# Refining a nanobody against a four helix bundle protein

Target, a four helix bundle protein: MGSASKWSHGGLERKSVNILRLLSELEGCYQLTKYMAFDEDNAILDEMKQKYYKLYFKLSKEEKLNGS

Starting nanobody, numbered sequentially like the target: QVQLQESGGGLVQPGGSLTLSCAASGYTDFIFAMGWFRQAPGKENEGVAAILIPIGRITYADSVKGRFTISRDNAKDTVYLRMNSLKPEDTAIYYCASFTYERRTGDNFSYWGQGTQVTVSS

Here is the predicted structure of the unmutated complex.
């Protein structure tokens, strides 16, 4: 286990929070590529946003159901 | 705060080459994109090249593909635009930009350099 970014330290950080950060960055890239008229990259980003938004929803529900 | 300073612009003949540099300070861990933009007289700002960090892609405007190369030296916080086979229509002010995500607030920010003039003329 060599990655400093992959640990449960006291159990405070949720996977859904990490996905929310990624969604914010993808949204930024999506708006940027839309502004630049880079249609292929813009379409890829739209698909990734949809995929990770669904994952965010799923993980958020699971974390609430598994809450102590 | 991110501060950006471009350099390397100038006057060059058609078919020539230039390399633009963008020195940055105050970078954070949350940069999600970096790019070069240009504005020619009487035209709107247009994107030239970008590094899209979350998806690991480098992308270019169709008009510069095969002629321009964007790169980043993470150790020196510097972004480059190597421009080859320059044409008169590449004449513009070139701007470096950095795009960040602020984890604490959730806000996206853009930071822009002052620009550097590139003139391609015989």

All structures, and all judgments of whether binding rose, fell or held, were computed rather than measured.

## CDR3 and CDR2 along the helices

The first step was F99L, in the binder's CDR3, where Phe99 lay against the target's Leu32. The swap sharply decreased predicted affinity, and the model could no longer place the binder reliably. Leucine is also hydrophobic, so shape probably mattered here as well.

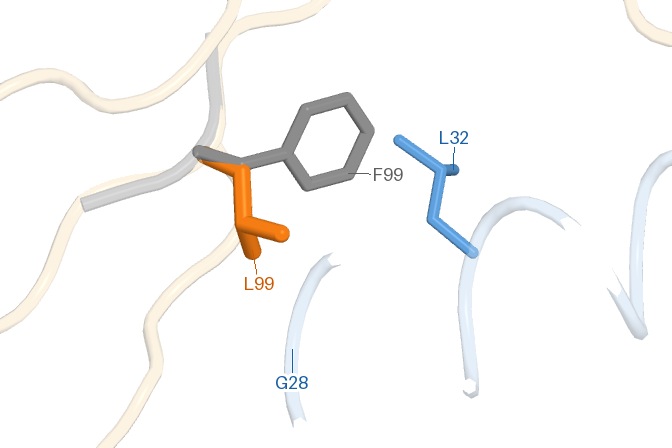
F99L overlaid on the earlier pose near Gly28 and Leu32, with the old side chain gray, the new one orange and target residues blue. In every panel, a dashed line is a polar contact in that particular model; a bond that most other predictions lack is treated as absent in the text.

I55S/R57Y changed CDR2, where Ile55 touched the target's Leu45 and Met48, and Arg57 formed a salt bridge with its Asp41. The variant was predicted to associate far less readily than the starting design and had no dependable pose. Losing either the hydrophobic contact or the charge pair could have been responsible.

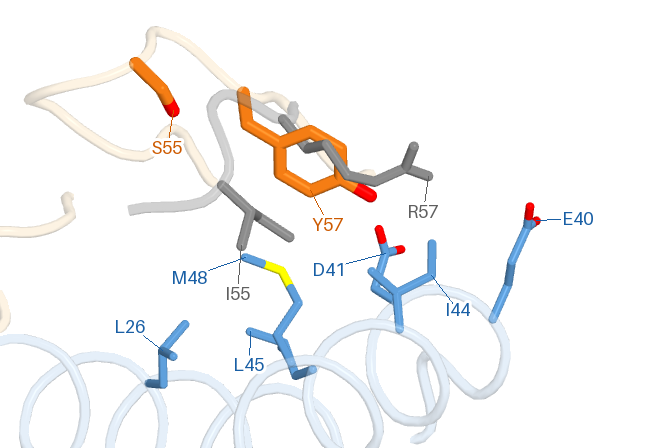
I55S/R57Y overlaid on the earlier pose near the target's Asp41, Leu45 and Met48.

T59F/F99D replaced CDR2's Thr59, which touched the target's Phe38 and hydrogen-bonded to Asp41, along with Phe99 beside Leu32. The variant performed far worse computationally, with no trustworthy placement. Removing a hydroxyl and putting a charge beside a leucine were both plausible causes.

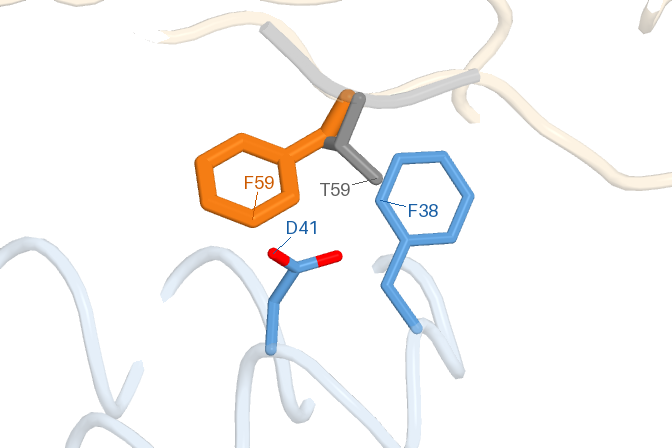
T59F overlaid on the earlier pose beside the target's Phe38 and Asp41.

F30N/L52N/N108V reached all three loops. In CDR1, Phe30 met the target's Arg21; in CDR2, Leu52 contacted Cys29, Thr33 and Asp41; in CDR3, Asn108 grazed Ser24 and Gly28. Predicted affinity fell steeply and the pose became uncertain. Trading hydrophobic side chains for polar amides may have been costly, though no single swap could be blamed.

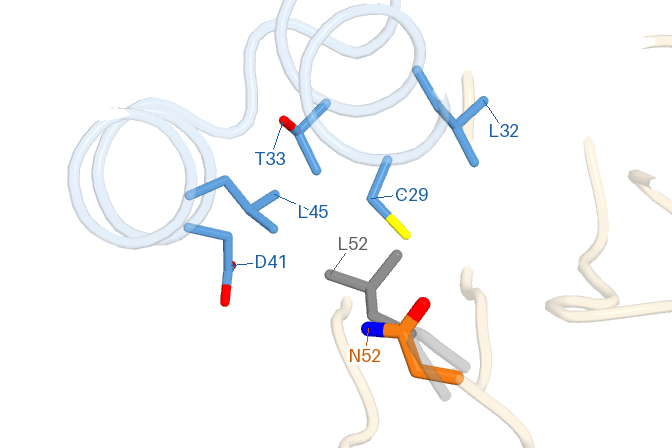
L52N overlaid on the earlier pose among the target's Cys29, Thr33 and Asp41.

## CDR2 between Cys29 and Met48

L52W/P54N changed the binder's Leu52 and Pro54, both of which rested against the target's Cys29. Modelled association was much poorer, and no convincing complex emerged. Tryptophan may have crowded the site, or asparagine may have unsettled a loop that proline had stiffened.

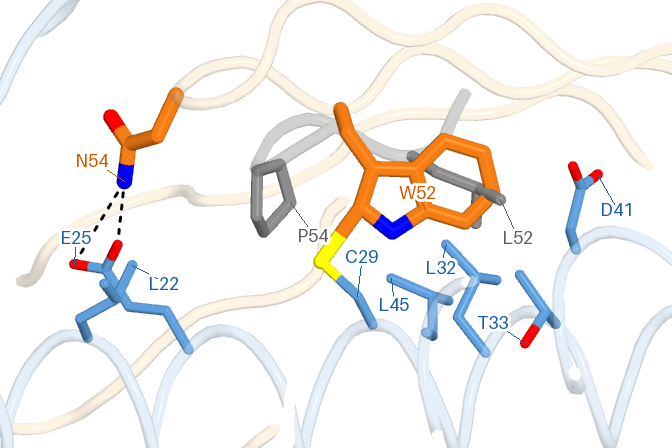
L52W/P54N near the target's Glu25, Cys29, Thr33 and Asp41.

L52T changed only Leu52, the neighbor of the target's Cys29, Thr33 and Asp41. It performed far worse in the predictions and left the binder's position unresolved. Threonine is shorter and more polar, so this site probably depended on leucine's nonpolar reach.

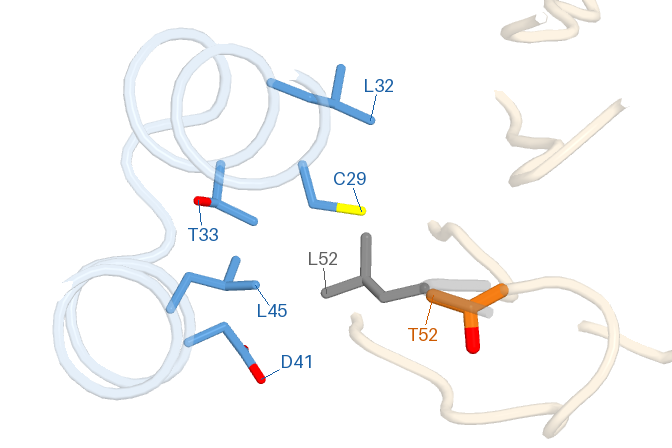
L52T overlaid on the earlier pose near the target's Cys29, Thr33 and Asp41.

I55E replaced the isoleucine lying against the target's Leu45 and Met48. Introducing it greatly lowered predicted affinity, again without a reliable pose. A carboxylate gives up favorable contact with water when it meets a greasy patch, which likely explained the loss.

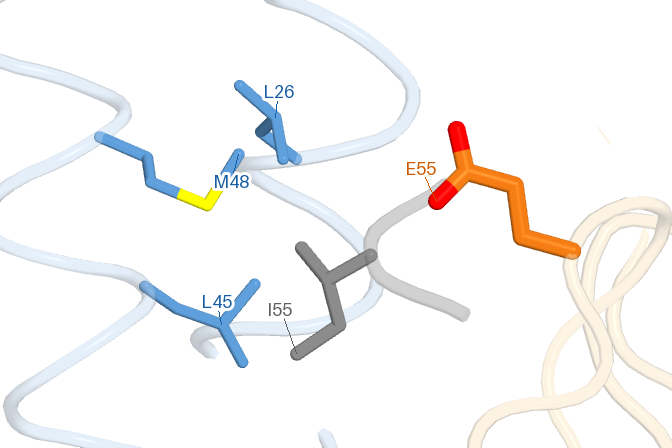
I55E overlaid on the earlier pose near the target's Leu26, Leu45 and Met48.

## The aromatic residues around Gly28 and Leu32

F32Y/R57S/F99L altered CDR1's Phe32, which covered the target's Glu25, Gly28 and Cys29, along with the Arg57 salt bridge to Asp41 and the Phe99 contact with Leu32. The variant was expected to associate far less readily and could not be placed with confidence. F99L alone had done similar damage, so little was learned about the other swaps.

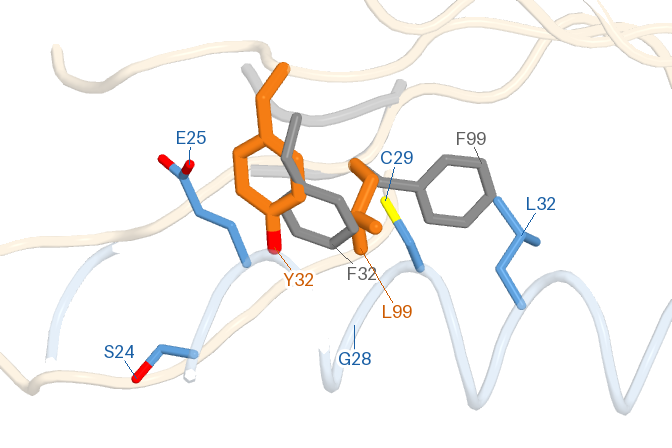
F32Y and F99L overlaid on the earlier pose near the target's Glu25, Gly28, Cys29 and Leu32.

F32K changed only the ring over the target's Glu25, Gly28 and Cys29. It performed worse computationally, though less severely than the earlier variants, and its pose was uncertain. Lysine might have paired with Glu25, but a flat ring probably suited the helix surface exposed by the tiny Gly28 better.

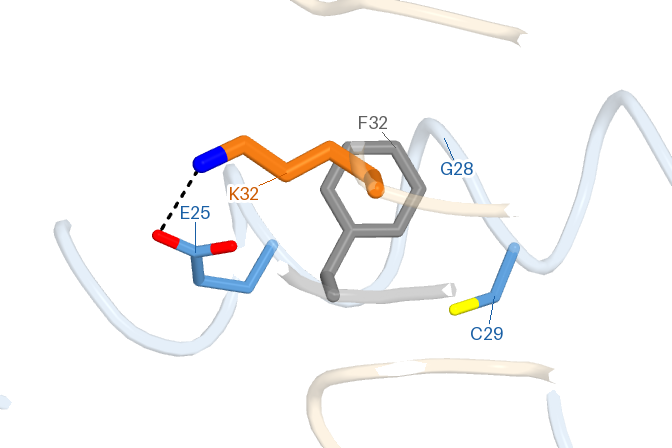
F32K beside the target's Glu25, Gly28 and Cys29.

F99W enlarged the binder's ring next to the target's Leu32. Predicted affinity dropped sharply, and no credible pose was found. Aromatic character was evidently not sufficient, and the indole may have been too bulky. The starting nanobody remained the best design so far.

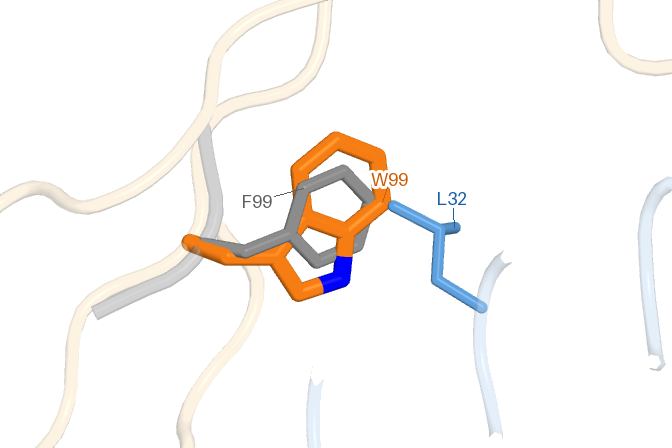
F99W overlaid on the earlier pose beside the target's Leu32.

## The loops near Ser24 and the surface near Phe38

P54V/Y101H/R103L combined Pro54, on the target's Cys29, with two CDR3 positions. Tyr101 touched Arg21, Ser24 and Glu25, while Arg103 sat near the like-charged Arg21. The variant was predicted to associate more readily and became the best design so far.

Val54 contacted the target's Glu25, Leu26 and Cys29. His101 made a backbone hydrogen bond with Ser24 and touched Glu27, and Leu103 met Leu20, Leu23 and Ser24. Elsewhere, the binder's Ala33 reached Cys29, Ala50 reached Phe38 and Phe99 reached Gln31, while Phe32 left Gly28 and Cys29. Relief of charge repulsion and new hydrophobic contact may both have helped, but the swaps were not tested separately.

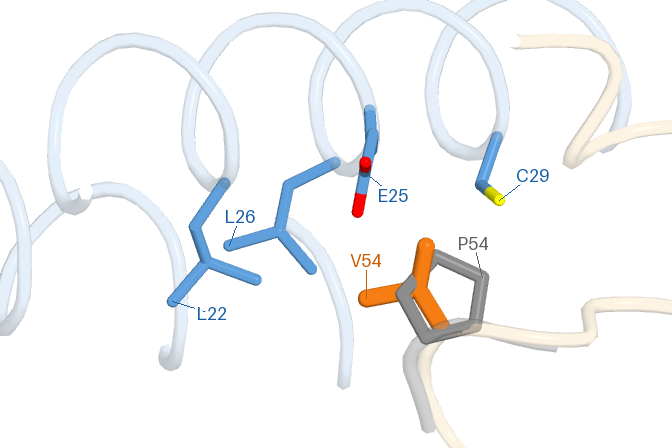
P54V near the target's Leu22, Glu25, Leu26 and Cys29.

A50L/H101L changed CDR2's Ala50, tucked against the target's Met36 and Phe38, and His101, with its backbone hydrogen bond to Ser24 and contact with Glu27. It performed far worse computationally than the best design so far and lacked a dependable pose. Leucine may have overfilled the space at position 50 or disturbed CDR3 at 101.

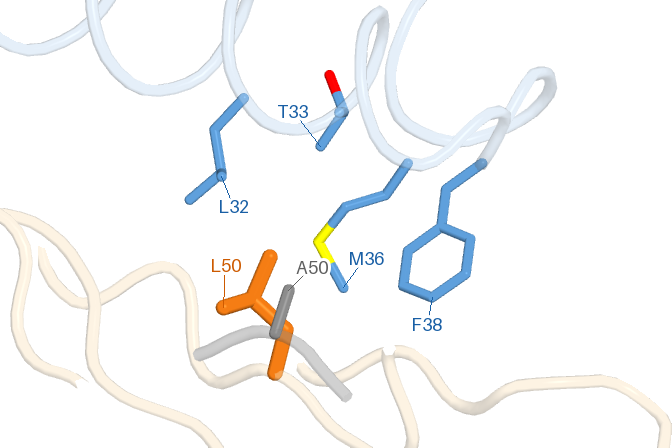
A50L near the target's Leu32, Thr33, Met36 and Phe38.

G56D/T59S changed CDR2's Gly56, which had no lasting target contact, and Thr59, which touched Phe38 and Asp41 and hydrogen-bonded to the latter. Introducing the pair increased predicted affinity, and both swaps were carried forward. Ser59 kept the hydrogen bond and the Phe38 contact, but no longer packed against Asp41. Asp56 made no consistent contact, and Val54 lost the target's Leu26. These contacts did not explain the gain.

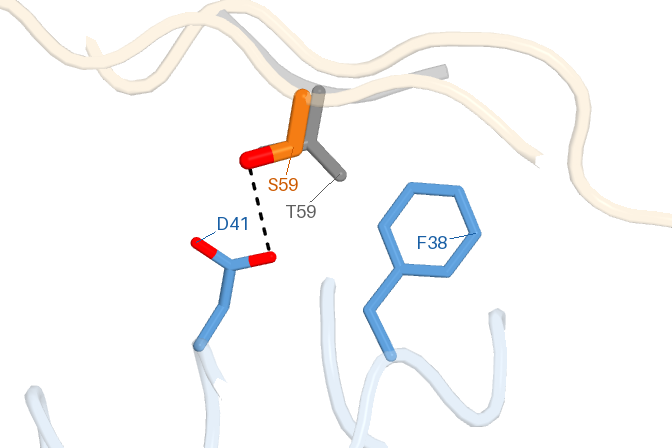
T59S beside the target's Phe38 and Asp41.

## CDR3 along the helix from Ser24 to Tyr35

D107N neutralized a CDR3 aspartate that had no persistent contact with the target. The variant was predicted to associate about as readily as the best design so far and was not kept. Asn107 likewise stayed clear of the target, suggesting that this charge mattered little.

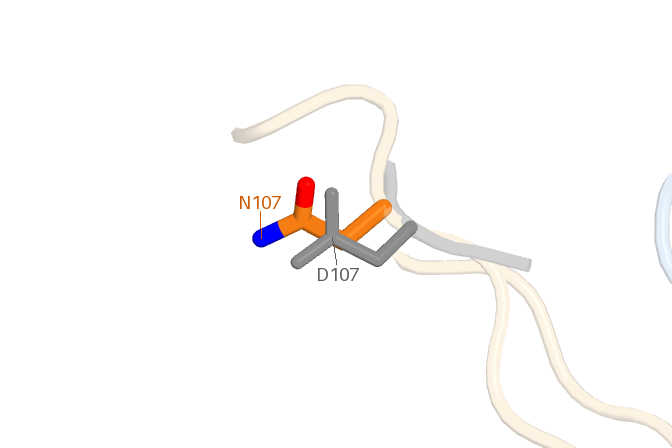
D107N, with no target residue close enough to be drawn.

F99P replaced the binder's Phe99, which by then touched the target's Gln31, Leu32 and Tyr35. The variant performed better computationally and became the best design so far.

Pro99 sat against Gly28 and Leu32. The binder's Phe32 regained Gly28 and Cys29, and Phe109 reached Gln31, while Ala33 lost Cys29, His101 lost Glu27 and Leu103 lost Ser24. Proline's compact ring and constrained backbone may have let its neighbors settle against the helix. Leucine and tryptophan had been tried here in the starting sequence, so the intervening swaps may also have mattered.

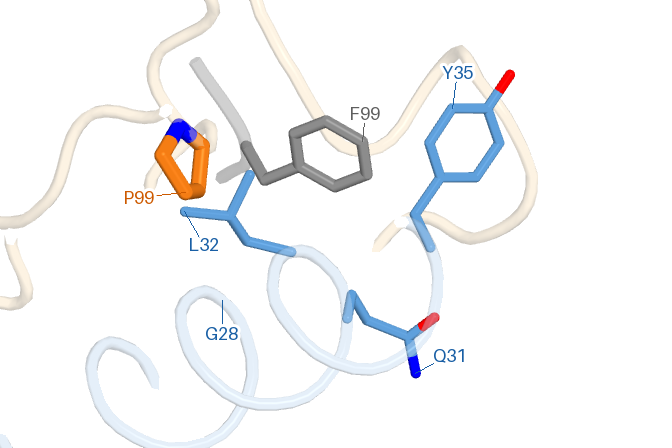
F99P near the target's Gly28, Gln31, Leu32 and Tyr35.

P99A/L103R changed Pro99, on the target's Gly28 and Leu32, and Leu103, which now lay against Glu27. The pair decreased predicted affinity and was dropped. Ala99 made no lasting contact, and Arg103 again approached the target's Arg21. The binder lost His101's backbone hydrogen bond and the contacts of Ala61 with Phe38 and Phe109 with Gln31. New interactions, including a hydrogen bond from Asn108 to the target's Ser24 backbone, apparently did not compensate. Lost packing, renewed repulsion or both could have been responsible.

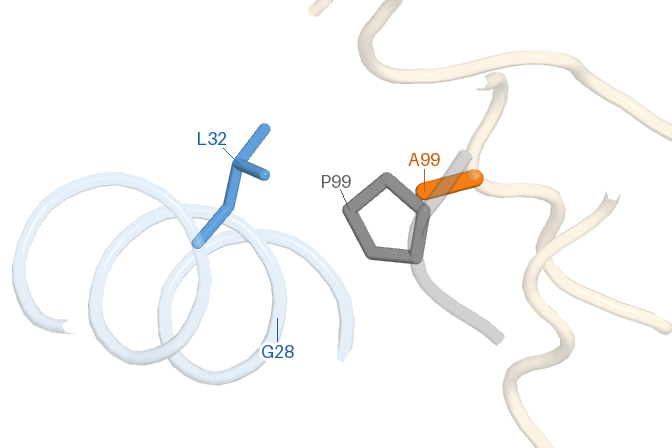
P99A beside the target's Gly28 and Leu32.

## The surface around Leu32, Tyr35 and Met36

G35N/G106R/F109Y changed CDR1's Gly35, which skimmed the target's Leu32 and Met36, and CDR3's Gly106, which brushed Tyr35. The third residue, Phe109, contacted Gln31, Leu32 and Tyr35. Modelled association was far poorer than for the best design so far.

Asn35 pressed against Leu32 and Met36, Arg106 found no stable partner, and Tyr109 kept only Gln31. The binder's Phe32 lost Gly28 and Ala61 lost Phe38, although Leu52 gained Asp41 and Arg57 gained Ile44. Polar groups may have fitted this hydrophobic surface badly, but the swaps could not be disentangled.

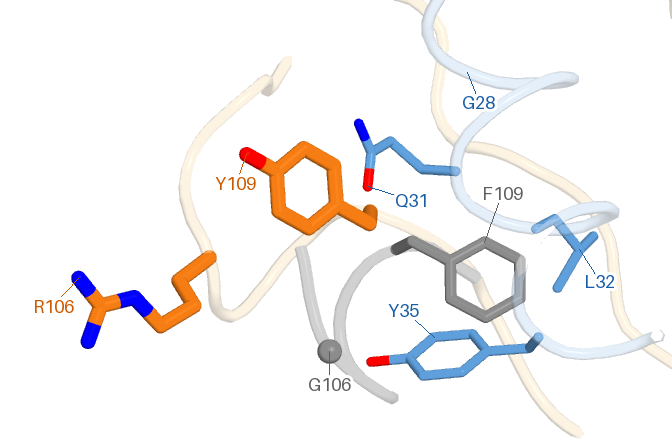
F109Y and G106R near the target's Gly28, Gln31, Leu32 and Tyr35.

G35V/R57T/H101R changed the binder's Gly35 near Leu32 and Met36, Arg57 with its salt bridge to Asp41, and His101 with its backbone hydrogen bond to Ser24. The variant performed far worse in the predictions and had no reliable placement. Crowding at position 35, loss of the charge pair or a new positive charge near the target's Arg21 could each have contributed.

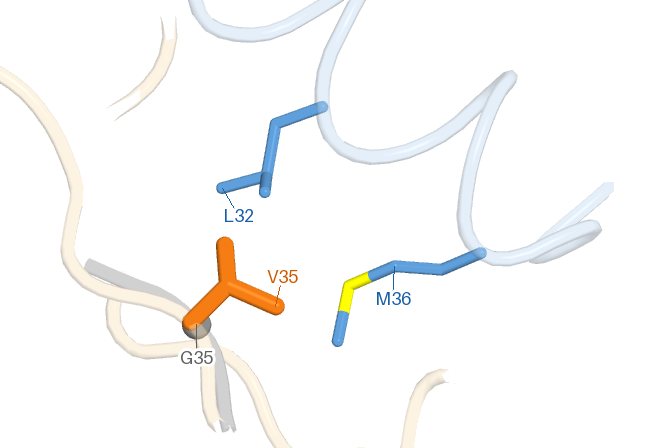
G35V overlaid on the earlier pose beside the target's Leu32 and Met36.

## The CDR3 tip near Glu27

E102L replaced a CDR3 glutamate that made no sustained target contact. Introducing it left predicted affinity essentially unchanged, and it was not retained. Leu102 found no regular partner either, so the added hydrophobic surface probably went unused.

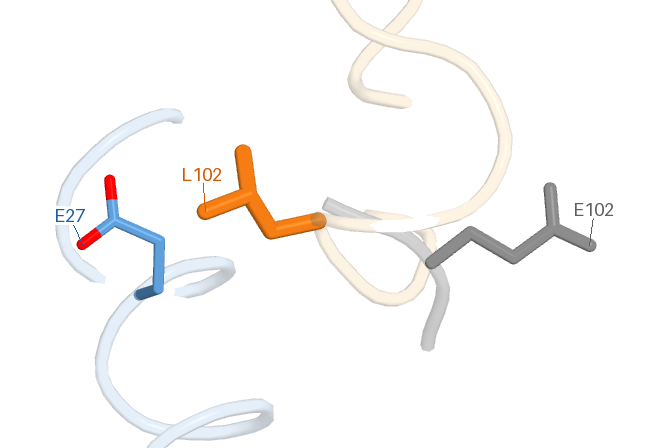
E102L near the target's Glu27.

## The whole interface

The best design overall carried P54V/G56D/T59S/F99P/Y101H/R103L. It was predicted to bind far better than the starting nanobody, with a confidently modelled interface.

Final nanobody: QVQLQESGGGLVQPGGSLTLSCAASGYTDFIFAMGWFRQAPGKENEGVAAILIVIDRISYADSVKGRFTISRDNAKDTVYLRMNSLKPEDTAIYYCASPTHELRTGDNFSYWGQGTQVTVSS

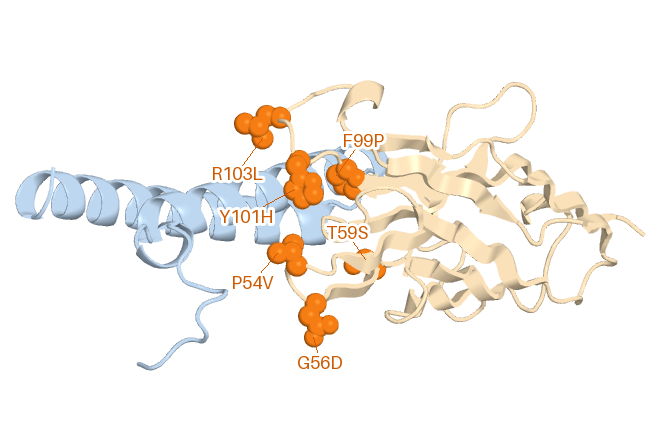
The final complex, with the target pale blue, the binder pale orange and side chains that differ from the start as orange spheres.

The predictions favored nonpolar coverage of the target's helices. The binder's Phe32 lay over Glu25, Gly28 and Cys29, Leu52 over Cys29 and Thr33, and Ile55 over Leu45 and Met48. Single polar or charged replacements at each of these positions lowered predicted binding. At position 99, compact proline was preferred against Gly28 and Leu32, whereas leucine and tryptophan had fared poorly in the starting sequence.

The patch formed by the target's Leu32, Tyr35, Met36 and Phe38 was met by the binder's aromatic Phe37, Phe109 and Trp112 and its small Ala50 and Ala61. Variants that enlarged Gly35 or Ala50 were disfavored, though always alongside other swaps.

The favored polar contacts were Arg57's salt bridge and a small hydroxyl side chain at 59, both directed at the target's Asp41, plus His101's backbone hydrogen bond with Ser24. Val54 and an uncharged Leu103 also belonged to the preferred combination, while the swaps at 102 and 107 made little difference. Overall, the predictions favored keeping these polar contacts and avoiding charge on the hydrophobic patches, extra bulk in close-fitting sites and positive charge beside the target's Arg21.